Antibody variants against an archaeal UPF0033 domain-containing protein

The starting design is an antibody Fv that sits against helices and neighbouring loops of its target, a UPF0033 domain-containing protein from Archaea.

Target sequence: MTPRADKQLNCVRMFCPMPVIKTKVELEKLQVGQILEIIADDPAAELDLPSLAKSTGHEVVAVEKTDKDIHVFIKKIK

Starting design: VH: QVQLQESGPGLVKPSETLSLTCTVSGFSVSKAILHWVRQAPGKGLEWLGVIYHNRFTRYNTPFTSRLTISVDTSKNQFSLKLSSVTAADTAVYYCARIIWGTFDHWGQGTLVTVSS VL: EIVLTQSPDFQSVTPKEKVTITCRASQSVDIALHWYQQKPDQSPKLLIKHATTLESGIPSRFSGSGSGTDFTLTINSLEAEDAATYYCQQSYIENLTFGQGTKLEIK

Computed backbone of the complex, before any changes:
């Protein structure tokens, strides 16, 4: 089940480290408990975005992969 | 802790295939993004290519027809093959891990000389 | 392809001096610009990541600045052990590229 996101960040055609940098900025703008959906097509994002969530104390609630994109859902915890 | 080590023949004849292996420890090749970089004697660093955790590869434009990067998860290794070598391919070859766009760990490098 | 041009190619320096090395990108790389130190017969060592962030374990005399196309590595009080070649690297575009290098020698 894909969770409903409160905001979506489109990082298609961005390469490492840009999805990580932009995700960090967007998470800072969210309220605790809100979910950010990040869309990326850089394969590195599959590793980098969960790493960012862990290092910043947030939660990856879902990862959805398509033929073209990766969708990562991060819940702001603090 | 995290270590990468290149191995392979130090001498390769022109027109043959250069073949190197990088053995890693402290992390799994199946969960990492791994690169090859080389440096000709007295020259700068040249990026060769990448293999992603999902086995997708990309190669620097001049090498797309000659370069193959592959992984062996059972041995925790990844490798480089460069075909049709010339003296211009003489270099120190490095394997390296990338984290958030940066090469945070490098192998010690291995010199490969292309000579008759 | 993004070309990174470093300046100067070579500099002979005295300990305690402030040293500035520049890297200019042929198109914007935002903050996806990183700096490495390489001593003779050694592999490169990461100094600065994402334009300005000092890597853990690197002395505070090293700093980075810039964004977009113009970047600077600064060594505020050079020590003899800083004699090395310095490279910038961009990760903004998939064909990763390095600058041509800046060699620092001690007078």
């Amino acid at each position: 089940m894909t969770p409903r996101a409160d905001k979506q960040l489109n990082c298609v055609r961005m390469f490492c480290p840009m999805p990580v940098i932009k995700t960090k900025v967007e998470l800072e703008k969210l309220q605790v408990g809100q979910i950010l959906e990040i869309i990326a097509d850089d394969p590195a994002a599959e590793l980098d975005l969960p790493s960012l969530a862990k290092s910043t104390g947030h939660e990856v609630v879902a990862v959805e992969k398509t033929d073209k994109d990766i969708h990562v859902f991060i819940k702001k915890i603090k | 802790q995290v270590q990468l080590q290149e191995s392979g023949p130090g001498l390769v004849k022109p027109s043959e295939t250069l073949s190197l292996t990088c053995t890693v420890s402290g992390f799994s090749v199946s969960k990492a993004i791994l690169h090859w970089v080389r440096q000709a004697p007295g020259k700068g660093l040249e990026w060769l290519g990448v293999i992603y955790h999902n086995r997708f590869t990309r190669y620097n434009t001049p090498f797309t027809s000659r370069l193959t990067i592959s992984v062996d998860t059972s041995k925790n290794q990844f490798s480089l093959k460069l075909s049709s070598v010339t003296a211009a391919d003489t270099a120190v070859y490095y394997c390296a891990r990338i984290i958030w766009g940066t090469f945070d760990h490098w192998g010690q490098g291995t010199l490969v000389t292309v000579s008759s | 392809e993004i070309v990174l041009t470093q300046s100067p190619d070579f500099q002979s320096v005295t300990p305690k001096e402030k040293v500035t090395i520049t890297c200019r990108a042929s198109q914007s790389v935002d903050i996806a610009l990183h700096w490495y130190q390489q001593k003779p017969d050694q592999s490169p060592k990461l100094l600065i990541k994402h334009a300005t962030t000092l890597e853990s374990g690197i002395p505070s005399r090293f700093s980075g600045s810039g964004s977009g196309t113009d970047f600077t590595l600064t060594i505020n009080s050079l020590e003899a052990e800083d004699a090395a070649t310095y490279y910038c690297q961009q990760s903004y575009i998939e064909n990763l590229t390095f600058g041509q290098g800046t060699k620092l020698e001690i007078k």

Binder residues are marked heavy or light, and numbering runs sequentially along each chain, not by an antibody scheme. Heavy I33, Y52 and H53 cover target P43, A44, E46 and L47, while heavy W100 in CDR-H3 lies against target V20, D48, S51 and L52. The light chain meets the target loop from F15 to P17, along with M18 and I21.

Structures and outcomes alike are computed rather than measured, with each effect judged by comparing modelled interfaces. Each design is made from, and compared with, the best so far, called the parent sequence.

What happens with heavy K31->W and I33->R in CDR-H1, where the lysine grazes target L47 and the isoleucine rests on A44 and L47?

Prediction: Binding is expected to suffer, and the parent sequence stays. The model cannot place this design reliably. Arginine may suit the nonpolar patch poorly, but the two edits cannot be separated.

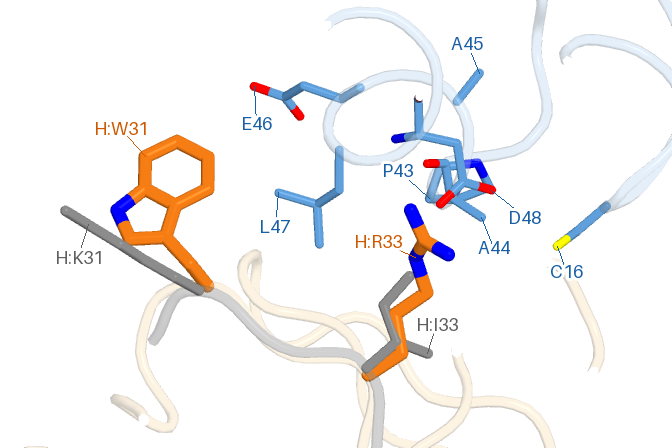
Heavy K31->W and I33->R are laid onto the parent's pose near target A44 and L47, with old side chains gray, new ones orange and target residues blue. These views use one predicted model apiece and draw its polar contacts as dashes; a bond that most other predictions lack is treated as absent in the text.

Heavy Y52 in CDR-H2 leans on target P43. What does Y52->F do?

Prediction: Predicted affinity decreases, and the edit is dropped. No dependable pose emerges. Phenylalanine lacks only the hydroxyl, so that group may matter, though the parent's contacts do not show how.

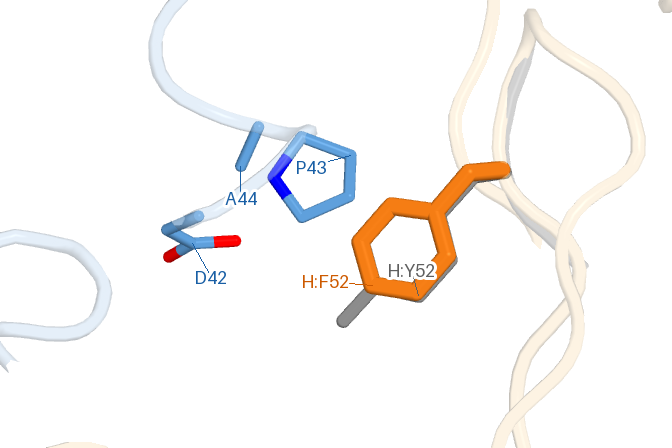
Heavy Y52->F is shown with target D42, P43 and A44.

What about heavy Y52->L, replacing the same ring against target P43 with a branched side chain?

Prediction: This is predicted to impair binding, so tyrosine stays. The pose is again uncertain, but the two replacements suggest that hydrophobicity alone is not enough here.

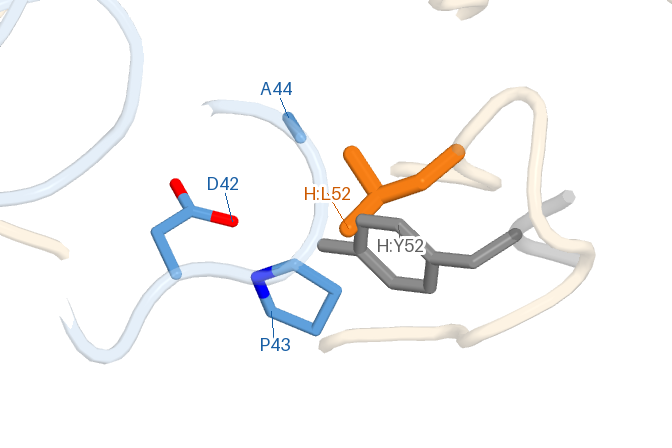
Heavy Y52->L appears beside target D42, P43 and A44.

Heavy H53 touches target P43, E46 and L47 and hydrogen-bonds to E46, while heavy G101 just reaches target C16. How do H53->L and G101->W fare?

Prediction: The design is less likely to bind, by the model, and is set aside. Its placement is unresolved. Leucine cannot make the histidine's hydrogen bond and tryptophan may crowd the interface, so either could contribute.

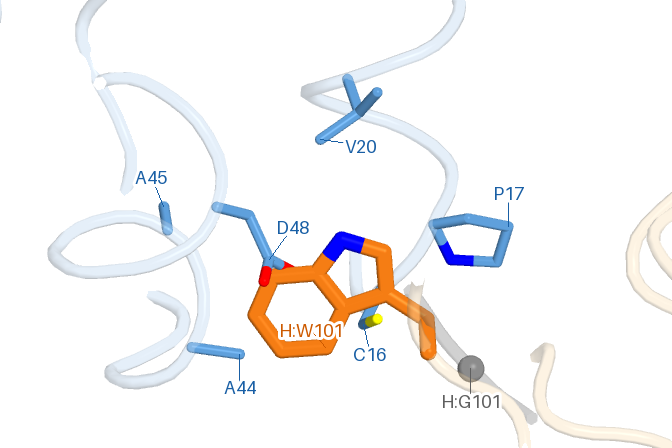
Heavy G101->W is overlaid on the parent's pose near target C16, P17, V20 and D48.

Light Y92 in CDR-L3 lies against target M18. What follows from Y92->N?

Prediction: Predicted affinity increases, and this becomes the parent sequence. The smaller, polar asparagine only brushes target F15 and M18, so the contacts do not explain the gain.

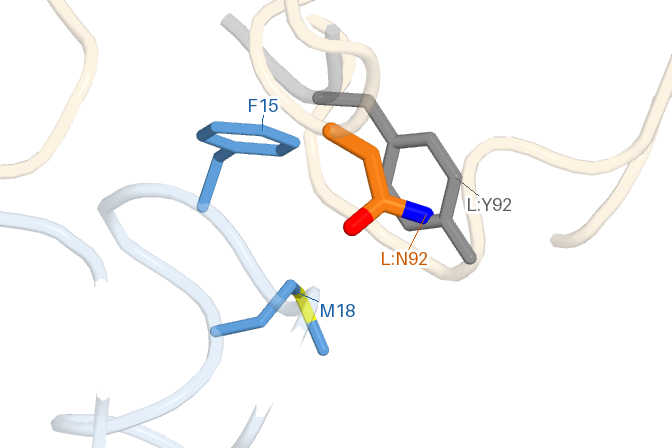
Light Y92->N is shown with target F15 and M18.

What if heavy H53->Y, at the hydrogen-bond partner of target E46, comes with light I93->D, at a residue that skims target F15?

Prediction: The pair is expected to hurt binding greatly and is not kept. There is no trustworthy pose to inspect. Tyrosine may be too large for the histidine's site, but neither edit is tested alone.

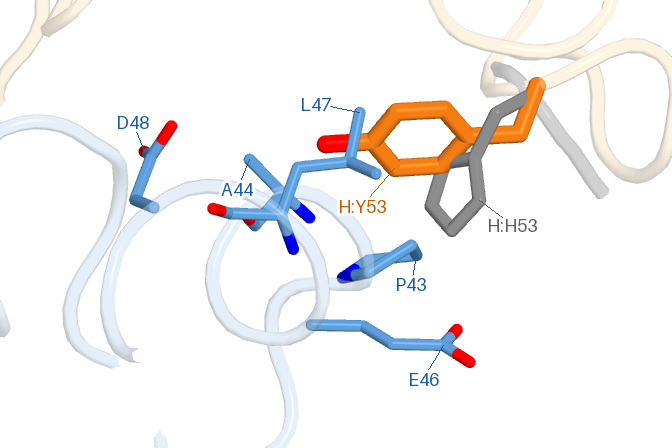
Heavy H53->Y is laid onto the parent's pose beside target P43, E46 and L47.

How does light I93->D fare alongside heavy F56->T, where the old residues make only glancing contact with target F15 and P43, respectively?

Prediction: Together they are predicted to improve binding, and both enter the parent sequence. The contacts remain marginal. Polar side chains may suit these edge positions better than hydrophobic ones, though neither edit can take the credit alone. The result also points to heavy H53->Y as the likelier problem in the previous design.

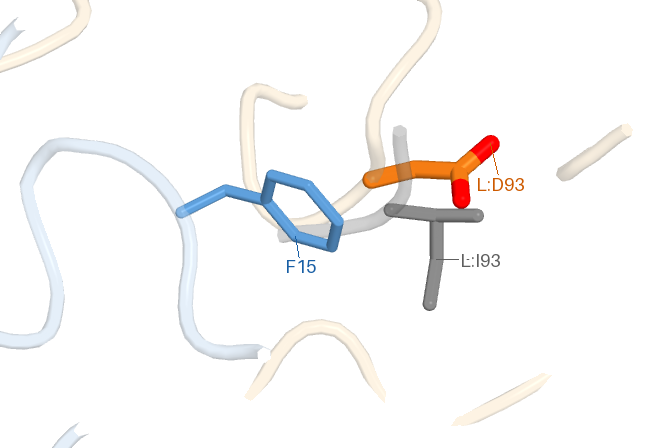
Light I93->D appears beside target F15.

Heavy I33 rests on target A44 and L47, and heavy N54 grazes target P43. What do I33->H and N54->S do?

Prediction: Predicted affinity decreases sharply, and the parent sequence stands. Histidine keeps both contacts and hydrogen-bonds to target D48 and the A44 backbone. Serine brushes target E46, and heavy Y52 gains contact with A44, but heavy H53 loses its bond to E46. The new bonds may not repay that loss and the cost of burying a polar ring.

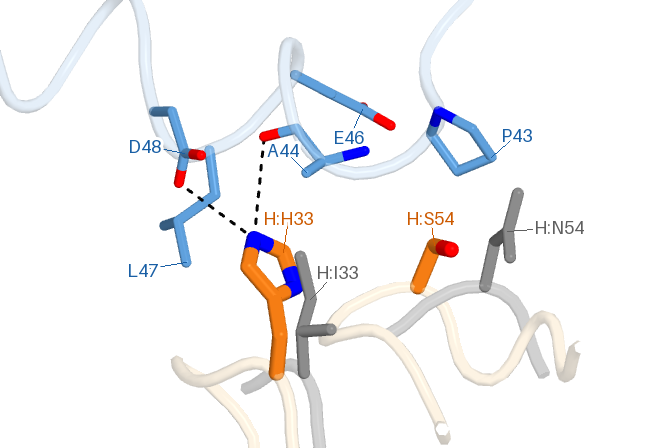
Heavy I33->H and N54->S are shown with target P43, A44, E46, L47 and D48.

Light N92 lightly touches target F15 and M18. What does N92->Y, a return to the starting residue, do now?

Prediction: It is expected to help binding and is carried forward. Tyrosine settles against target M18, while light S91 loses its hydrogen bond to the target C16 backbone. An aromatic ring suits methionine, yet asparagine is favored before heavy F56->T and light I93->D, so the preference seems to depend on the surrounding sequence.

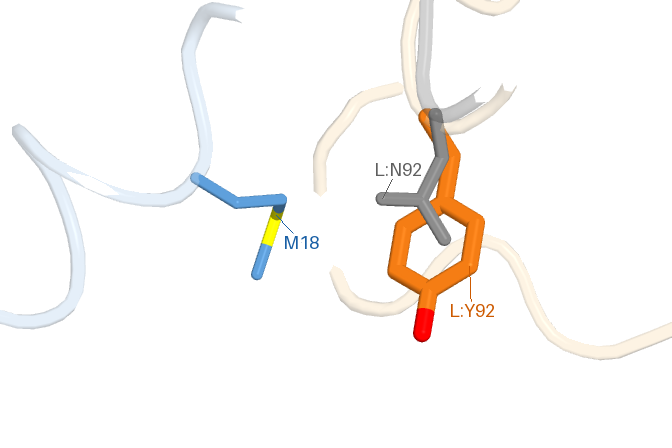
Light N92->Y appears beside target M18.

Heavy W100 spans target V20, D48, S51 and L52. What is the effect of W100->V?

Prediction: The model makes this design less likely to bind, and tryptophan stays. Valine keeps target V20 and D48 and adds C16 and P17, but gives up S51 and L52. The large ring's reach along that helix probably matters.

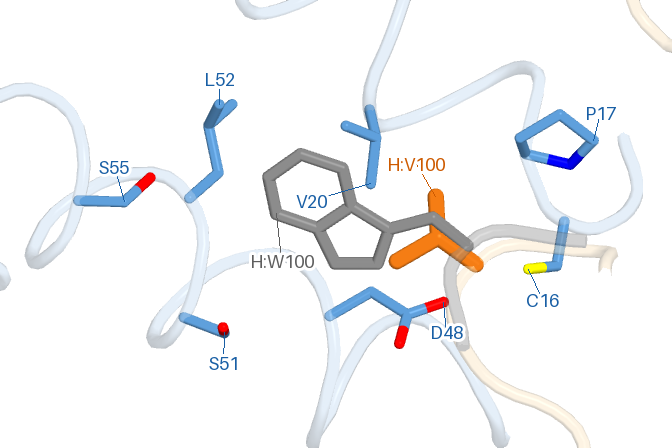
Heavy W100->V is shown among target C16, P17, V20, D48, S51 and L52.

What comes of light Y92->W and E94->Q, whose old side chains lie against target M18 and F15, respectively?

Prediction: Modelled affinity falls steeply, and neither edit is retained. Both contacts persist, and light S91 regains its bond to the target C16 backbone, so the contacts leave the loss unexplained. Added bulk or the removed negative charge could be responsible.

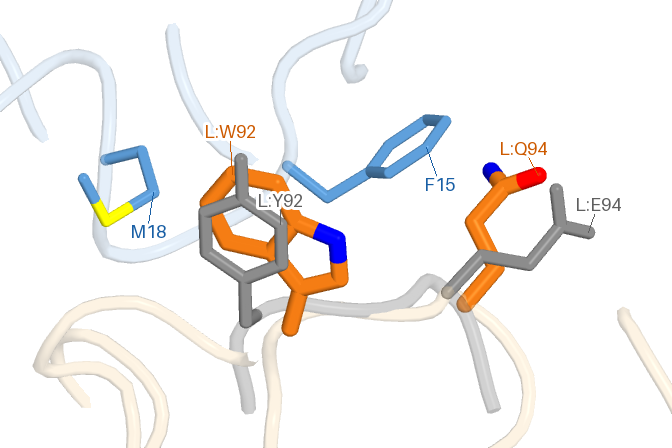
Light Y92->W and E94->Q appear with target F15 and M18.

And heavy W100->H with light Y92->I, replacing one ring on target V20, D48, S51 and L52 and another on M18?

Prediction: These edits are predicted to impair binding severely and are discarded. Isoleucine still meets target M18, but histidine holds only V20 and D48. As with valine, losing target S51 and L52 is a plausible cause, although the light edit may add to it.

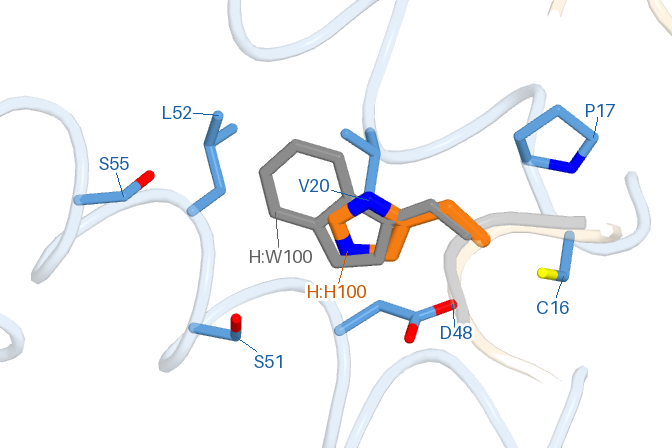
Heavy W100->H is shown among target V20, D48, S51 and L52.

What does heavy H53->N do alone, where histidine fits against target P43, E46 and L47 and bonds to E46?

Prediction: Predicted affinity decreases, so histidine remains. Asparagine keeps the bond to target E46 and the contact with L47, and adds a bond to the P43 backbone, while heavy N54 closes in on P43. Hydrogen bonds apparently do not replace the ring's own fit against P43 and E46.

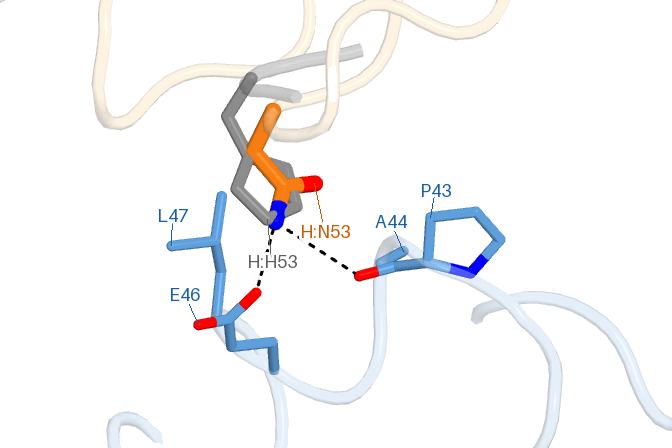
Heavy H53->N appears with target P43, A44, E46 and L47.

Heavy K31 just reaches target L47, and light Y92 rests on target M18. How does a design with heavy K31->R and light Y92->W compare?

Prediction: It is far less likely to bind, by the model, and the parent sequence is unchanged. Both contacts look much as before, and the bond from light S91 to target C16 returns. Two large losses now share light W92, which casts suspicion on its bulk without isolating it.

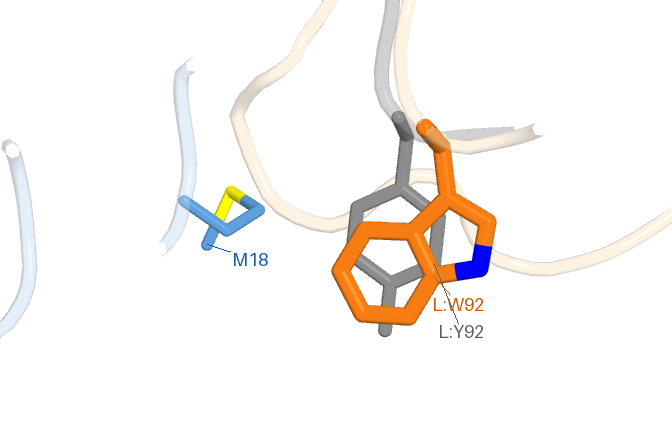
Light Y92->W is shown beside target M18.

What about heavy I33->N and H53->Y, where the old residues together cover target P43, A44, E46 and L47?

Prediction: A large drop in affinity is expected, and the pair is left behind. Asparagine hardly reaches target A44 and L47. Tyrosine bonds to E46 and lies against E46 and L47, but no longer against P43. Poorer coverage of this largely nonpolar patch, from either edit or both, may be the cause.

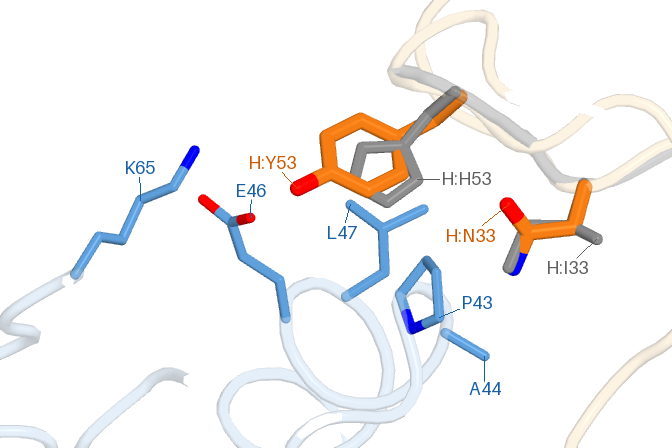
Heavy I33->N and H53->Y appear with target P43, A44, E46 and L47.

What happens when heavy K31->S shortens the lysine that grazes target L47?

Prediction: Predicted affinity is about the same, and the parent sequence keeps lysine. Serine makes a similarly faint contact, suggesting that neither the lysine's length nor its charge contributes much.

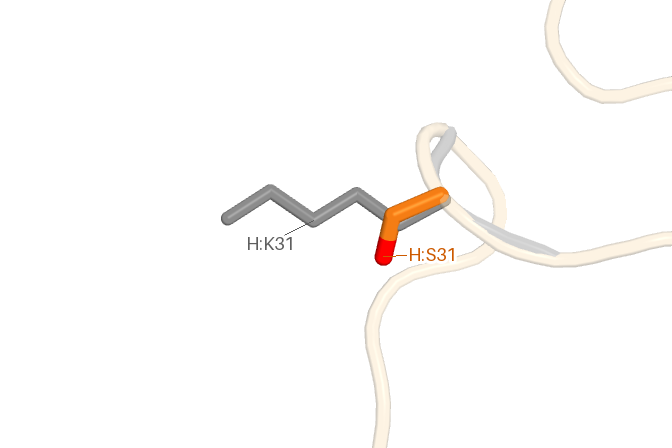
Heavy K31->S is shown with no target residue close enough to be drawn.

Light I31 in CDR-L1 sits against target I21. What does I31->E do?

Prediction: The edit is expected to hurt binding and is not adopted. Glutamate still meets target I21, but a charged group is probably a poorer partner for that hydrocarbon side chain.

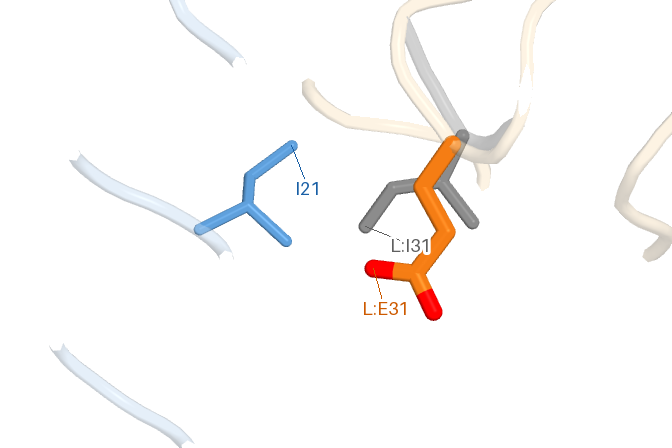
Light I31->E appears beside target I21.

The best design of the series carries heavy F56->T and light I93->D, with light position 92 back at tyrosine. It is predicted to bind far better than the starting design, and its interface is modelled with confidence.

Final design: VH: QVQLQESGPGLVKPSETLSLTCTVSGFSVSKAILHWVRQAPGKGLEWLGVIYHNRTTRYNTPFTSRLTISVDTSKNQFSLKLSSVTAADTAVYYCARIIWGTFDHWGQGTLVTVSS VL: EIVLTQSPDFQSVTPKEKVTITCRASQSVDIALHWYQQKPDQSPKLLIKHATTLESGIPSRFSGSGSGTDFTLTINSLEAEDAATYYCQQSYDENLTFGQGTKLEIK

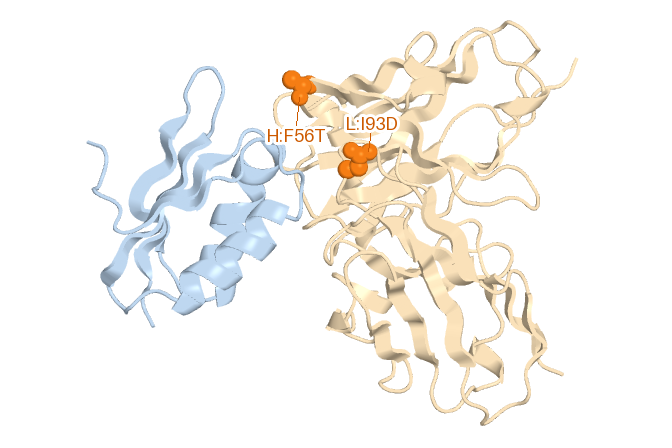
The whole final complex is shown with the target pale blue, the binder pale orange and the side chains that differ from the start as orange spheres.

What does this target want from a binder? On the heavy chain, the predictions favor a large aromatic residue, W100, reaching from target V20 to S51 and L52, and a nonpolar one, I33, on target A44 and L47, although I33 is only edited in pairs. They also favor heavy Y52, with its hydroxyl, against target P43, and heavy H53, which combines a compact ring with a hydrogen bond to target E46.

On the light chain, they favor hydrophobic I31 against target I21 and, in the final sequence, Y92 against target M18. Light D30, A32, H50 and E94 complete the interface at target M18, P17 and F15, but their individual preferences are untested. At the edges, the polar pair of heavy T56 and light D93 is favored, and heavy position 31 tolerates serine.

The predictions argue against shrinking heavy W100, replacing heavy Y52 or H53, or putting a negative charge against target I21. Less certainly, they disfavor polar residues at heavy position 33 and tryptophan at light position 92. Extra hydrogen bonds alone are a poor guide here, since several designs gain them while losing predicted affinity.